Researcher: The target is L-malyl-CoA/beta-methylmalyl-CoA lyase (citE1) from Haloarcula marismortui: MTRLCRTFQTAPAAIPNDNSAKFLVSGLTSKGFQAPDWLVPDIEDGTAPSMKDEAVDNIIEHIPDHADDFAGDILPRVEWAYDDANARERGIEQVTRLAEAVGEELDGFVFPKVGRLDDVRDAAGVIADAERDAGLPEGTLEMAIILETAPGRSDLREICQYATDSRLSGLVFGPVDYTAELGGRTLDGERPRWDGLLEALSNETSAADIVAIGGPFDQLFHERAGVTYYNAEGYADQVAYEATIGIDGSWSLHPKQTEQANRIHMPTVEEMERDLHKIESFNEAKREGTGAVVVDGQMVDEATYKNFANTVKTVRAIDETHPAQTEAYYDDDLLARARDVELIFG

The starting binder is a 125-residue nanobody: QVQLQESGGGLVQPGGSLRLSCAASGFTFDQMEMSWVRQAPGEGREWVSYITLSGSTIYYADSVKGRFTIARDNVKNTLYLLMDSLKSDDTAVYYCARGFNVYRRGTYKYGMDVWGQGTQVTVSS

The predicted pose of the binder on its target:
């Protein structure tokens, strides 16, 4: 299932290091809760301008060695910008090279700095052309975009409607580039939250049945007395807020963030117990009765049943992709119930 | 379950030497950068040394450069700090810390996310 995305982990595809593929390979070999649902080998902002060609070479070299063992999806972020013809030209070349060399191992591409709908259609056309040139079936490679420009924000609804019948499967928020394009400022260290944008993103992507992904959390560290500490609480707060408003996944800059976001986006044991109980009780009552029933003082009908079913569907999707995670997170009995329960309405 | 356990501290005379060890468990040690940090009585914590995954890049604080050596054994999941020419100013609790680094927009960003309990080093004049 390519629409599961609790975590969108960018990993620089080349860095200035004796092992230039260090972060790419670390992502491809990730285990347990550090394994992202979407790994994003990053040619764009994660890779220095002088190393873009090496980034592509590293992806081509390392993806075949690891793709069979990587459970999630792999979507490189290529260069692109709605207002930069040179970036678009480099992006076209990157998509073309990657599709030809490793297109059977990739799940799609991520396009940054997209503009209005027409620019999104252009990006989709680049993928379509690369599929044909590489001999891949039409629609093999999905597309995700980063919503980080004023024109892109202006066309958010139209872009999501386009996704209903296209390869576009996810929208990702890029707060840094978005703030900069609007001329926004960071005052007293406070970062804009863009809560209204995130709520709109959740709404429009839900209407299109595609993935919404929050922006990166750049406040990686606390500093105290000259020593830097990982900011676990700050990231957890952002991810929890995103989950609360229906954002499907969170951007991760590191396996530690991936672990936190994967866990936060899991239905809790309490949520699973509650929703399974309502489903199981309704199923039993339905076999003996009619229509709506009352479970623990709550009316359960087809509409509310679907809400409880979403919990089970989410767990099943995670379980299918990452059984090691669900087996570590839920006890054996609870997981078995989630795997086995019949979803009459769904 | 992620744990770091320091050992090898103790009392030593000025000019002496000590070797600290840090046993790591519960994570993939060879995928994590590591640091030593110390805290003298009544002081804030002071970063001492840093080592990359393979040991290819090493940094020292100016106060210990030339006297301390950081090393790692990725087979035994152990971090070391070899301290020579110890001074009374080196008296502190020494902590092993797991690094957390990110490369983004042309820049490395570093911090620490797991800490050991510390081991006391006392240099008594």
């Amino acid at each position: 299932m390519t629409r599961l995305c609790r975590t969108f982990q960018t990993a620089p595809a080349a860095i200035p290091n004796d092992n230039s593929a260090k972060f790419l390979v670390s992502g491809l070999t990730s285990k347990g809760f550090q394994a992202p649902d979407w790994l994003v080998p990053d040619i764009e902002d994660g890779t220095a301008p002088s190393m873009k060609d090496e980034a592509v070479d590293n992806i081509i070299e390392h993806i075949p060695d690891h793709a069979d063992d990587f459970a999630g999806d792999i979507l490189p972020r290529v260069e692109w910008a709605y207002d930069d013809a040179n970036a678009r030209e480099r992006g076209i070349e990157q998509v073309t090279r990657l599709a030809e060399a490793v297109g059977e191992e990739l799940d799609g591409f991520v396009f940054p700095k997209v503009g209005r709908l027409d620019d999104v259609r252009d990006a989709a056309g680049v993928i379509a052309d690369a599929e044909r040139d590489a001999g891949l079936p039409e629609g093999t490679l999905e597309m995700a975009i980063i919503l980080e420009t004023a024109p892109g924000r202006s066309d958010l609804r139209e872009i999501c409607q386009y996704a209903t019948d296209s390869r576009l499967s996810g929208l990702v928020f890029g707060p840094v580039d978005y703030t900069a394009e609007l001329g926004g400022r960071t005052l007293d260290g406070e970062r804009p939250r863009w809560d209204g944008l995130l709520e709109a993103l959740s709404n429009e992507t839900s209407a299109a049945d595609i993935v919404a992904i929050g922006g990166p959390f750049d406040q990686l560290f606390h500093e105290r007395a000259g020593v830097t500490y990982y900011n676990a609480e700050g990231y957890a707060d952002q991810v929890a807020y995103e989950a609360t408003i229906g954002i499907d996944g969170s951007w991760s800059l590191h396996p530690k963030q991936t672990e936190q976001a994967n866990r936060i986006h899991m239905p809790t044991v309490e949520e699973m117990e509650r929703d399974l109980h309502k489903i199981e009780s309704f199923n039993e009552a339905k076999r003996e009765g009619t229509g709506a029933v009352v479970v623990d003082g709550q009316m359960v009908d087809e509409a509310t049943y679907k809400n409880f079913a979403n919990t089970v569907k989410t767990v099943r999707a995670i379980d299918e992709t990452h059984p090691a995670q669900t087996e570590a997170y839920y006890d054996d009995d609870l997981l078995a119930r989630a795997r086995d329960v019949e979803l009459i309405f769904g | 379950q992620v744990q770091l356990q320091e050992s090898g501290g103790g009392l030593v005379q000025p000019g002496g030497s000590l070797r600290l060890s840090c046993a790591a468990s519960g994570f993939t040690f060879d995928q994590m950068e590591m640091s030593w940090v110390r805290q003298a009585p009544g002081e804030g914590r002071e970063w001492v040394s840093y080592i990359t995954l393979s040991g290819s890049t090493i940094y020292y604080a100016d106060s210990v450069k030339g006297r301390f050596t950081i090393a790692r054994d990725n087979v035994k999941n152990t971090l070391y700090l070899l301290m020579d020419s110890l001074k009374s100013d080196d008296t502190a609790v020494y902590y092993c810390a797991r690094g957390f680094n990110v490369y983004r927009r042309g820049t490395y960003k570093y911090g620490m996310d797991v800490w050991g309990q510390g081991t006391q080093v006392t240099v008594s004049s």

How does it sit?

Modeller: It has no reliably predicted position on the target. Every structure and binding effect here is computed, not measured. Numbering runs sequentially along each chain, without an antibody scheme.

Researcher: Would Leu53→Gln, in CDR2, strengthen the binder's grip?

Modeller: No, it probably weakens the predicted grip. Glutamine replaces a hydrophobic side chain with a neutral polar one, but neither version docks convincingly, so contacts can't explain it.

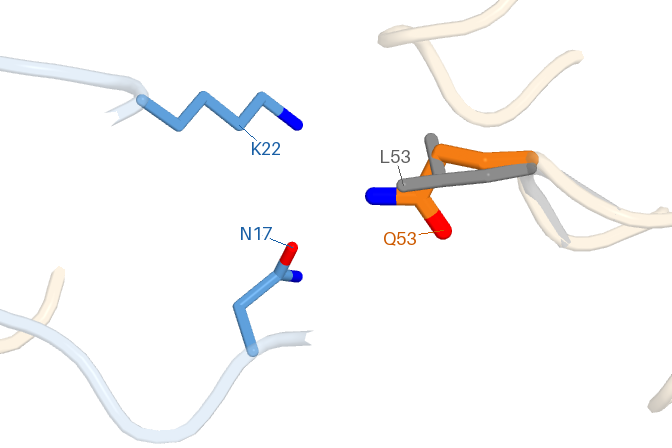
Leu53→Gln near target Asn17 and Lys22, with the old binder overlaid on the new pose, the old side chain gray, the new orange and target residues blue. In every panel, a dashed line is a polar contact in that particular model; only those that persist from model to model count as bonds in the text.

Researcher: Is complex formation favoured or disfavoured by Gln31→Tyr, in CDR1?

Modeller: Probably disfavoured, the prediction says. With either the amide or the larger aromatic ring, placement is too uncertain to interpret.

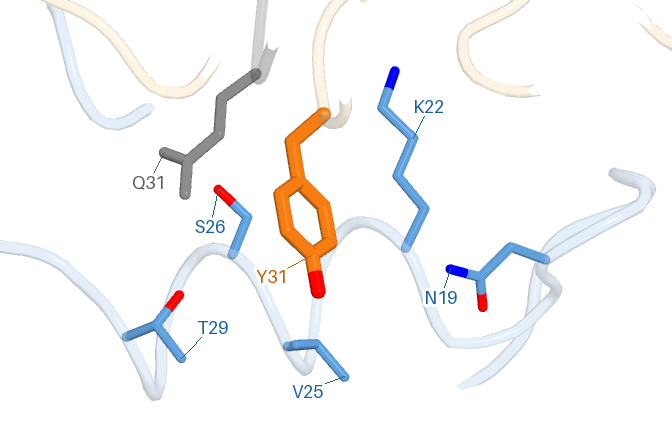
Gln31→Tyr with target Lys22, Val25, Ser26 and Thr29.

Researcher: Is binding better after Phe100→Gln, in CDR3?

Modeller: Predicted binding is probably worse. The loop gives up an aromatic ring, though there is still no dependable interface to inspect. The starting design remains the current lead.

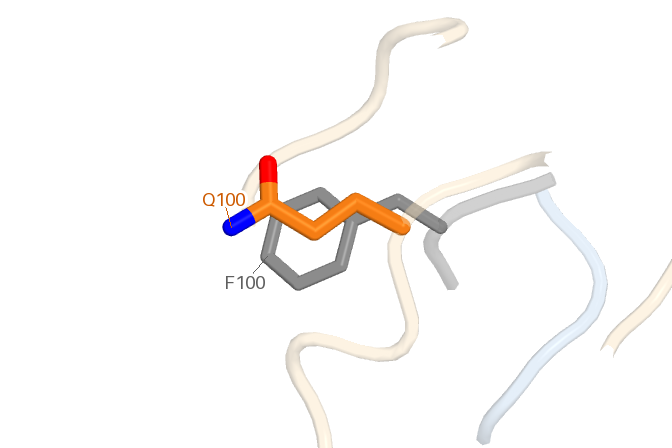
Phe100→Gln, with the old binder overlaid on the new pose.

Researcher: Would Leu53→Glu tighten the grip?

Modeller: Yes, the predicted grip is far stronger. The binder now takes a definite position, with Glu53 forming a salt bridge to target Lys22. Similarly sized but neutral glutamine didn't help, which points to the negative charge. This becomes the current lead.

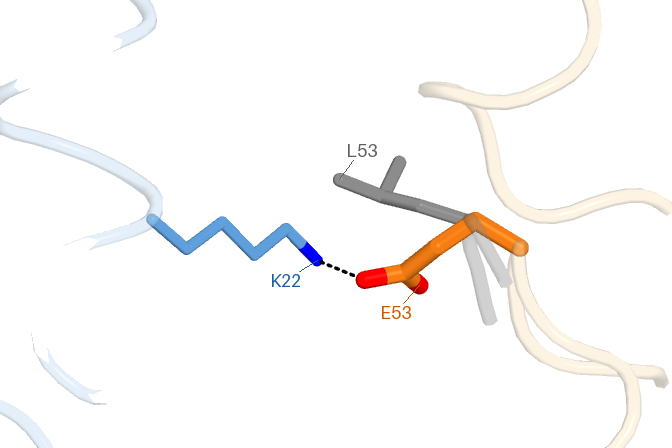
Leu53→Glu with target Lys22.

Researcher: Does Tyr108→Val, in CDR3, favour or disfavour the complex?

Modeller: It probably disfavours it in the model, so tyrosine stays. Tyr108 rests against target Ile15 and hydrogen-bonds to the backbone of target Pro16. Valine keeps no lasting contact, plausibly because it is short and lacks a hydroxyl. Binder Arg45 also ends up near target Arg224, a possible repulsion.

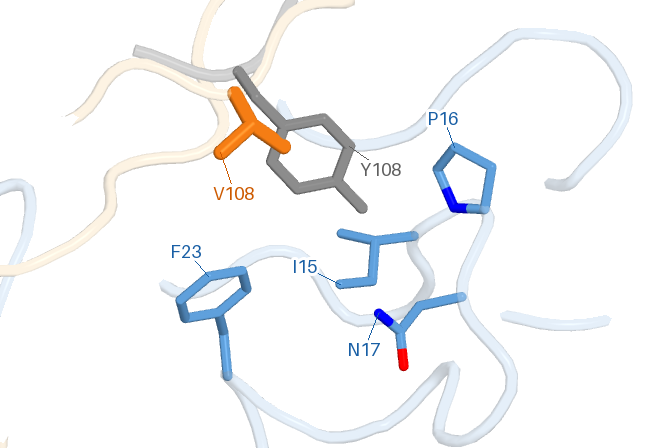
Tyr108→Val with target Ile15, Pro16, Asn17 and Phe23.

Researcher: Is binding better after Tyr103→Lys, also in CDR3, or not?

Modeller: It's predicted to be far worse. Tyrosine lies against target Pro12, Ile15, Pro16 and Phe23, whereas with lysine the binder loses its well-defined placement. That nonpolar patch likely suits a broad ring much better than a flexible, charged chain. Tyrosine stays.

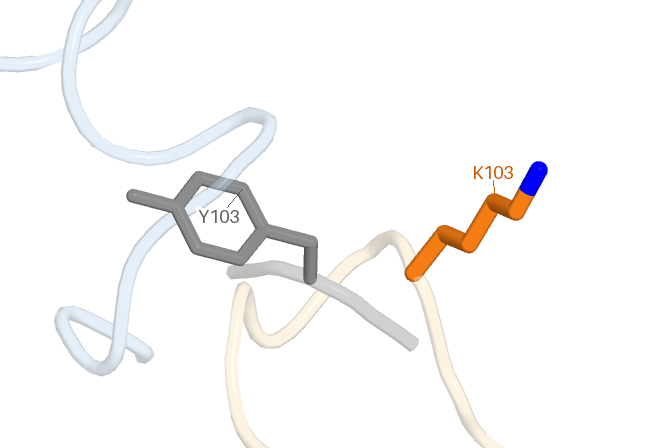
Tyr103→Lys, with the old binder overlaid on the new pose.

Researcher: Would Lys109→Phe, further along CDR3, strengthen the hold?

Modeller: No, computed binding stays roughly where it was. Lysine already leans on target Phe221, and phenylalanine reaches target Leu220 as well. Other contacts appear, including a salt bridge from binder Arg105 to target Asp177, so the contacts don't explain the lack of gain. The current lead keeps lysine.

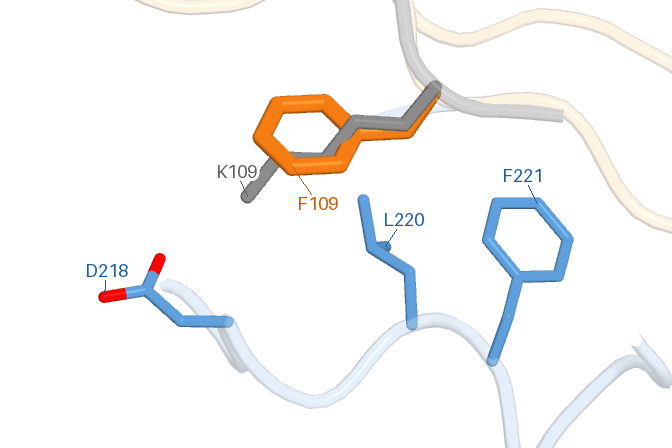
Lys109→Phe with target Asp218, Leu220 and Phe221.

Researcher: Is complex formation favoured by Asn101→Ser, in the same loop?

Modeller: Strongly favoured, by prediction. Both side chains only graze target Phe23 and His254. Elsewhere, binder Arg104 is no longer near the like-charged target Arg77, but binder Glu33 loses a salt bridge to target Lys22. That doesn't clearly account for so large a gain; perhaps the smaller serine lets the loop settle better. It joins Glu53 in the current lead.

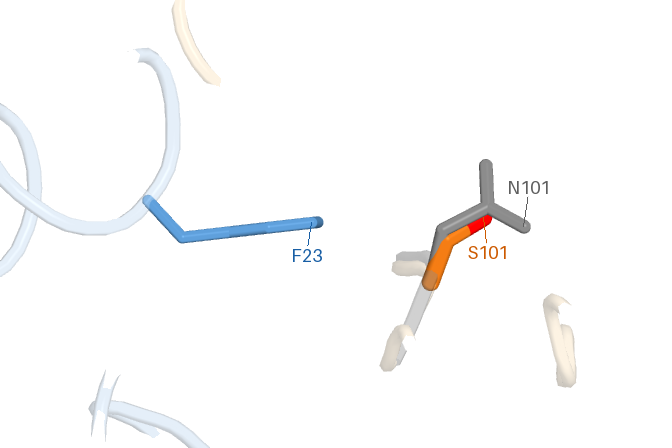
Asn101→Ser with target Phe23.

Researcher: Is binding better after Met32→Trp, in CDR1?

Modeller: Better, yes, as modelled. Methionine makes no consistent contact, while tryptophan presses against target His254 and Lys256. Its large, flat ring probably fills space beside the histidine ring and lysine's hydrocarbon stem. The swap is carried forward.

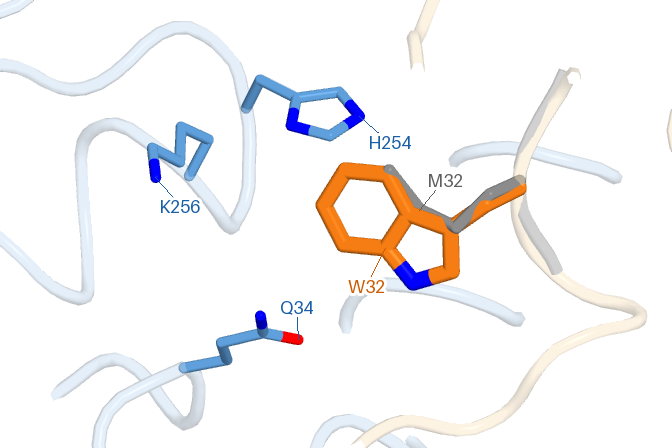
Met32→Trp with target Gln34, His254 and Lys256.

Researcher: Would Met112→Lys, in CDR3, strengthen the grip?

Modeller: No, it weakens the predicted grip. Both residues make backbone-to-backbone hydrogen bonds with Thr228 and Tyr230 in a target strand, and lysine adds contact with target Val227. Other contacts are gained too, though binder Val102 loses target His254. The cause is unclear, but a charge beside nonpolar valine may be costly. Methionine stays.

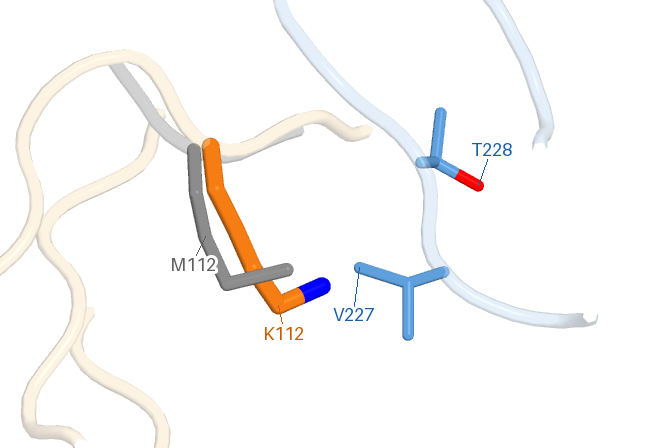
Met112→Lys with target Val227 and Thr228.

Researcher: Is the complex favoured or disfavoured by Arg105→Val, in CDR3?

Modeller: Neither; predicted formation is about the same. Arginine forms a salt bridge with target Asp218, while valine has no regular partner. The bridge may contribute little overall, as often happens when charges must shed water to pair. The current lead retains arginine.

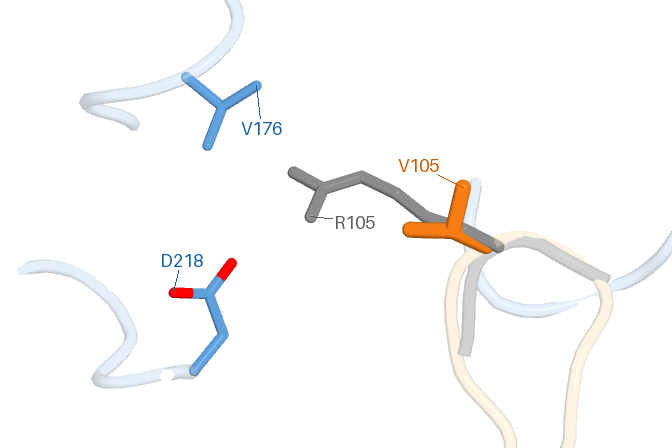
Arg105→Val with target Val176 and Asp218.

Researcher: Back in CDR1, is binding better after Gln31→Arg?

Modeller: Yes, it's expected to be better. Glutamine only brushes target Thr29. Arginine hydrogen-bonds to target Ser26, Thr29 and Ser30, and to that first serine's backbone, although binder Val102 loses contact with target His254. Its reach and several donor groups probably suit this helix end. Tyrosine offers less hydrogen bonding, but its trial involved the starting design, limiting the comparison. Arg31 is kept.

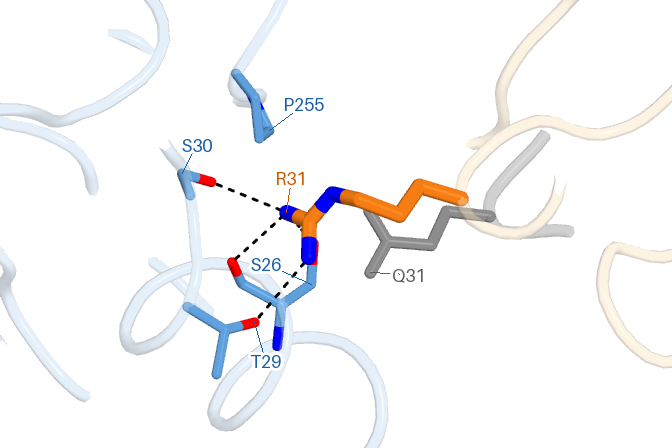
Gln31→Arg with target Ser26, Thr29, Ser30 and Pro255.

Researcher: Would Phe100→Leu give a firmer hold?

Modeller: No, the modelled hold is weaker. Both side chains nestle among target Phe221, Tyr230, His254 and Lys256, but smaller leucine presumably fills this largely aromatic site less well. Binder Asp113 also stops packing against target Lys256, and gains at binder Val102 and Arg105 apparently don't compensate. Phenylalanine stays.

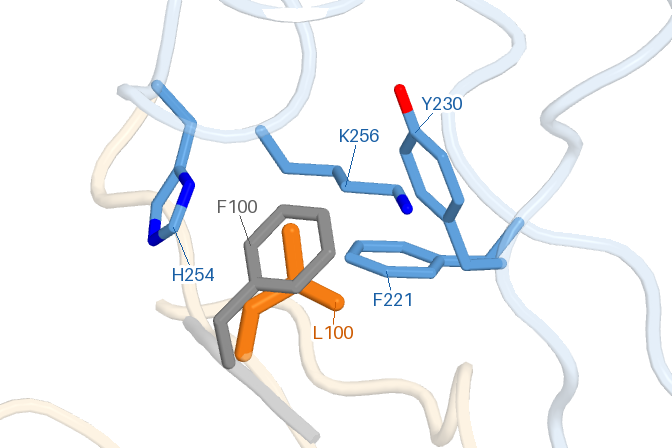
Phe100→Leu with target Phe221, Tyr230, His254 and Lys256.

Researcher: Does Tyr103→Phe favour or disfavour complex formation?

Modeller: Neither, as computed. Both rings meet target Pro12, Ile15, Pro16 and Phe23. Together with the lysine trial, this suggests that the ring matters and the hydroxyl is dispensable. The current lead is unchanged.

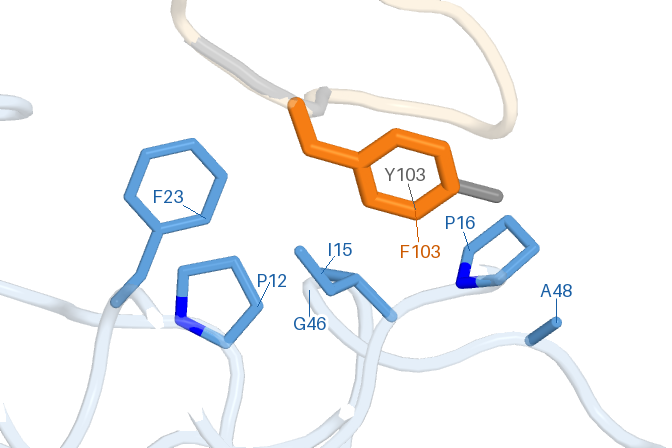
Tyr103→Phe with target Pro12, Ile15, Pro16 and Phe23.

Researcher: Which design is best overall?

Modeller: The one carrying Gln31→Arg/Met32→Trp/Leu53→Glu/Asn101→Ser. It is predicted to bind far better than the start, with a confidently modelled interface. Its sequence is: QVQLQESGGGLVQPGGSLRLSCAASGFTFDRWEMSWVRQAPGEGREWVSYITESGSTIYYADSVKGRFTIARDNVKNTLYLLMDSLKSDDTAVYYCARGFSVYRRGTYKYGMDVWGQGTQVTVSS

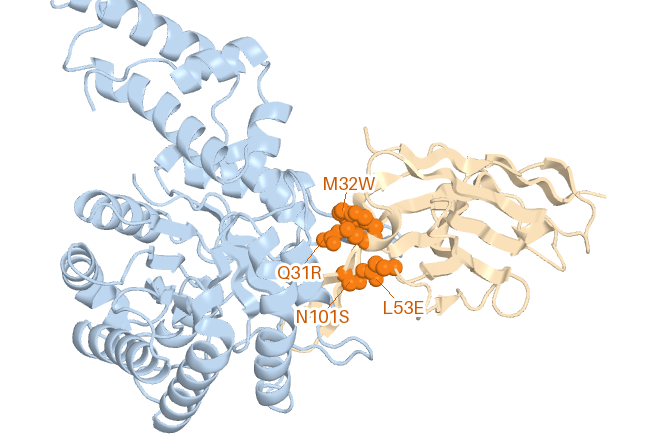
The final complex, with the target pale blue, the binder pale orange and side chains that differ from the start as orange spheres.

Researcher: What does this target want from a binder?

Modeller: The predictions favour a negative charge at binder position 53 for target Lys22, a long hydrogen-bond donor at 31 for target Ser26, Thr29 and Ser30, and a large ring at 32 against target His254 and Lys256. At binder position 101, they prefer small serine to asparagine.

CDR3 carries most of the modelled interface. There the predictions favour aromatic rings at 100 and 103, and probably tyrosine at 108. Binder Met112 pairs its backbone with a target strand, and framework Trp115 rests on target Val227 and Tyr229. Binder Arg104 and Asp113 form salt bridges with target Asp218 and Lys256, respectively, though no swap tests those two or Trp115.

The predictions argue against lysine at binder positions 103 and 112, and against shrinking the ring at 100 to leucine. Positions 105 and 109 look more tolerant, since losing a salt bridge at one or adding contacts at the other leaves predicted binding about the same.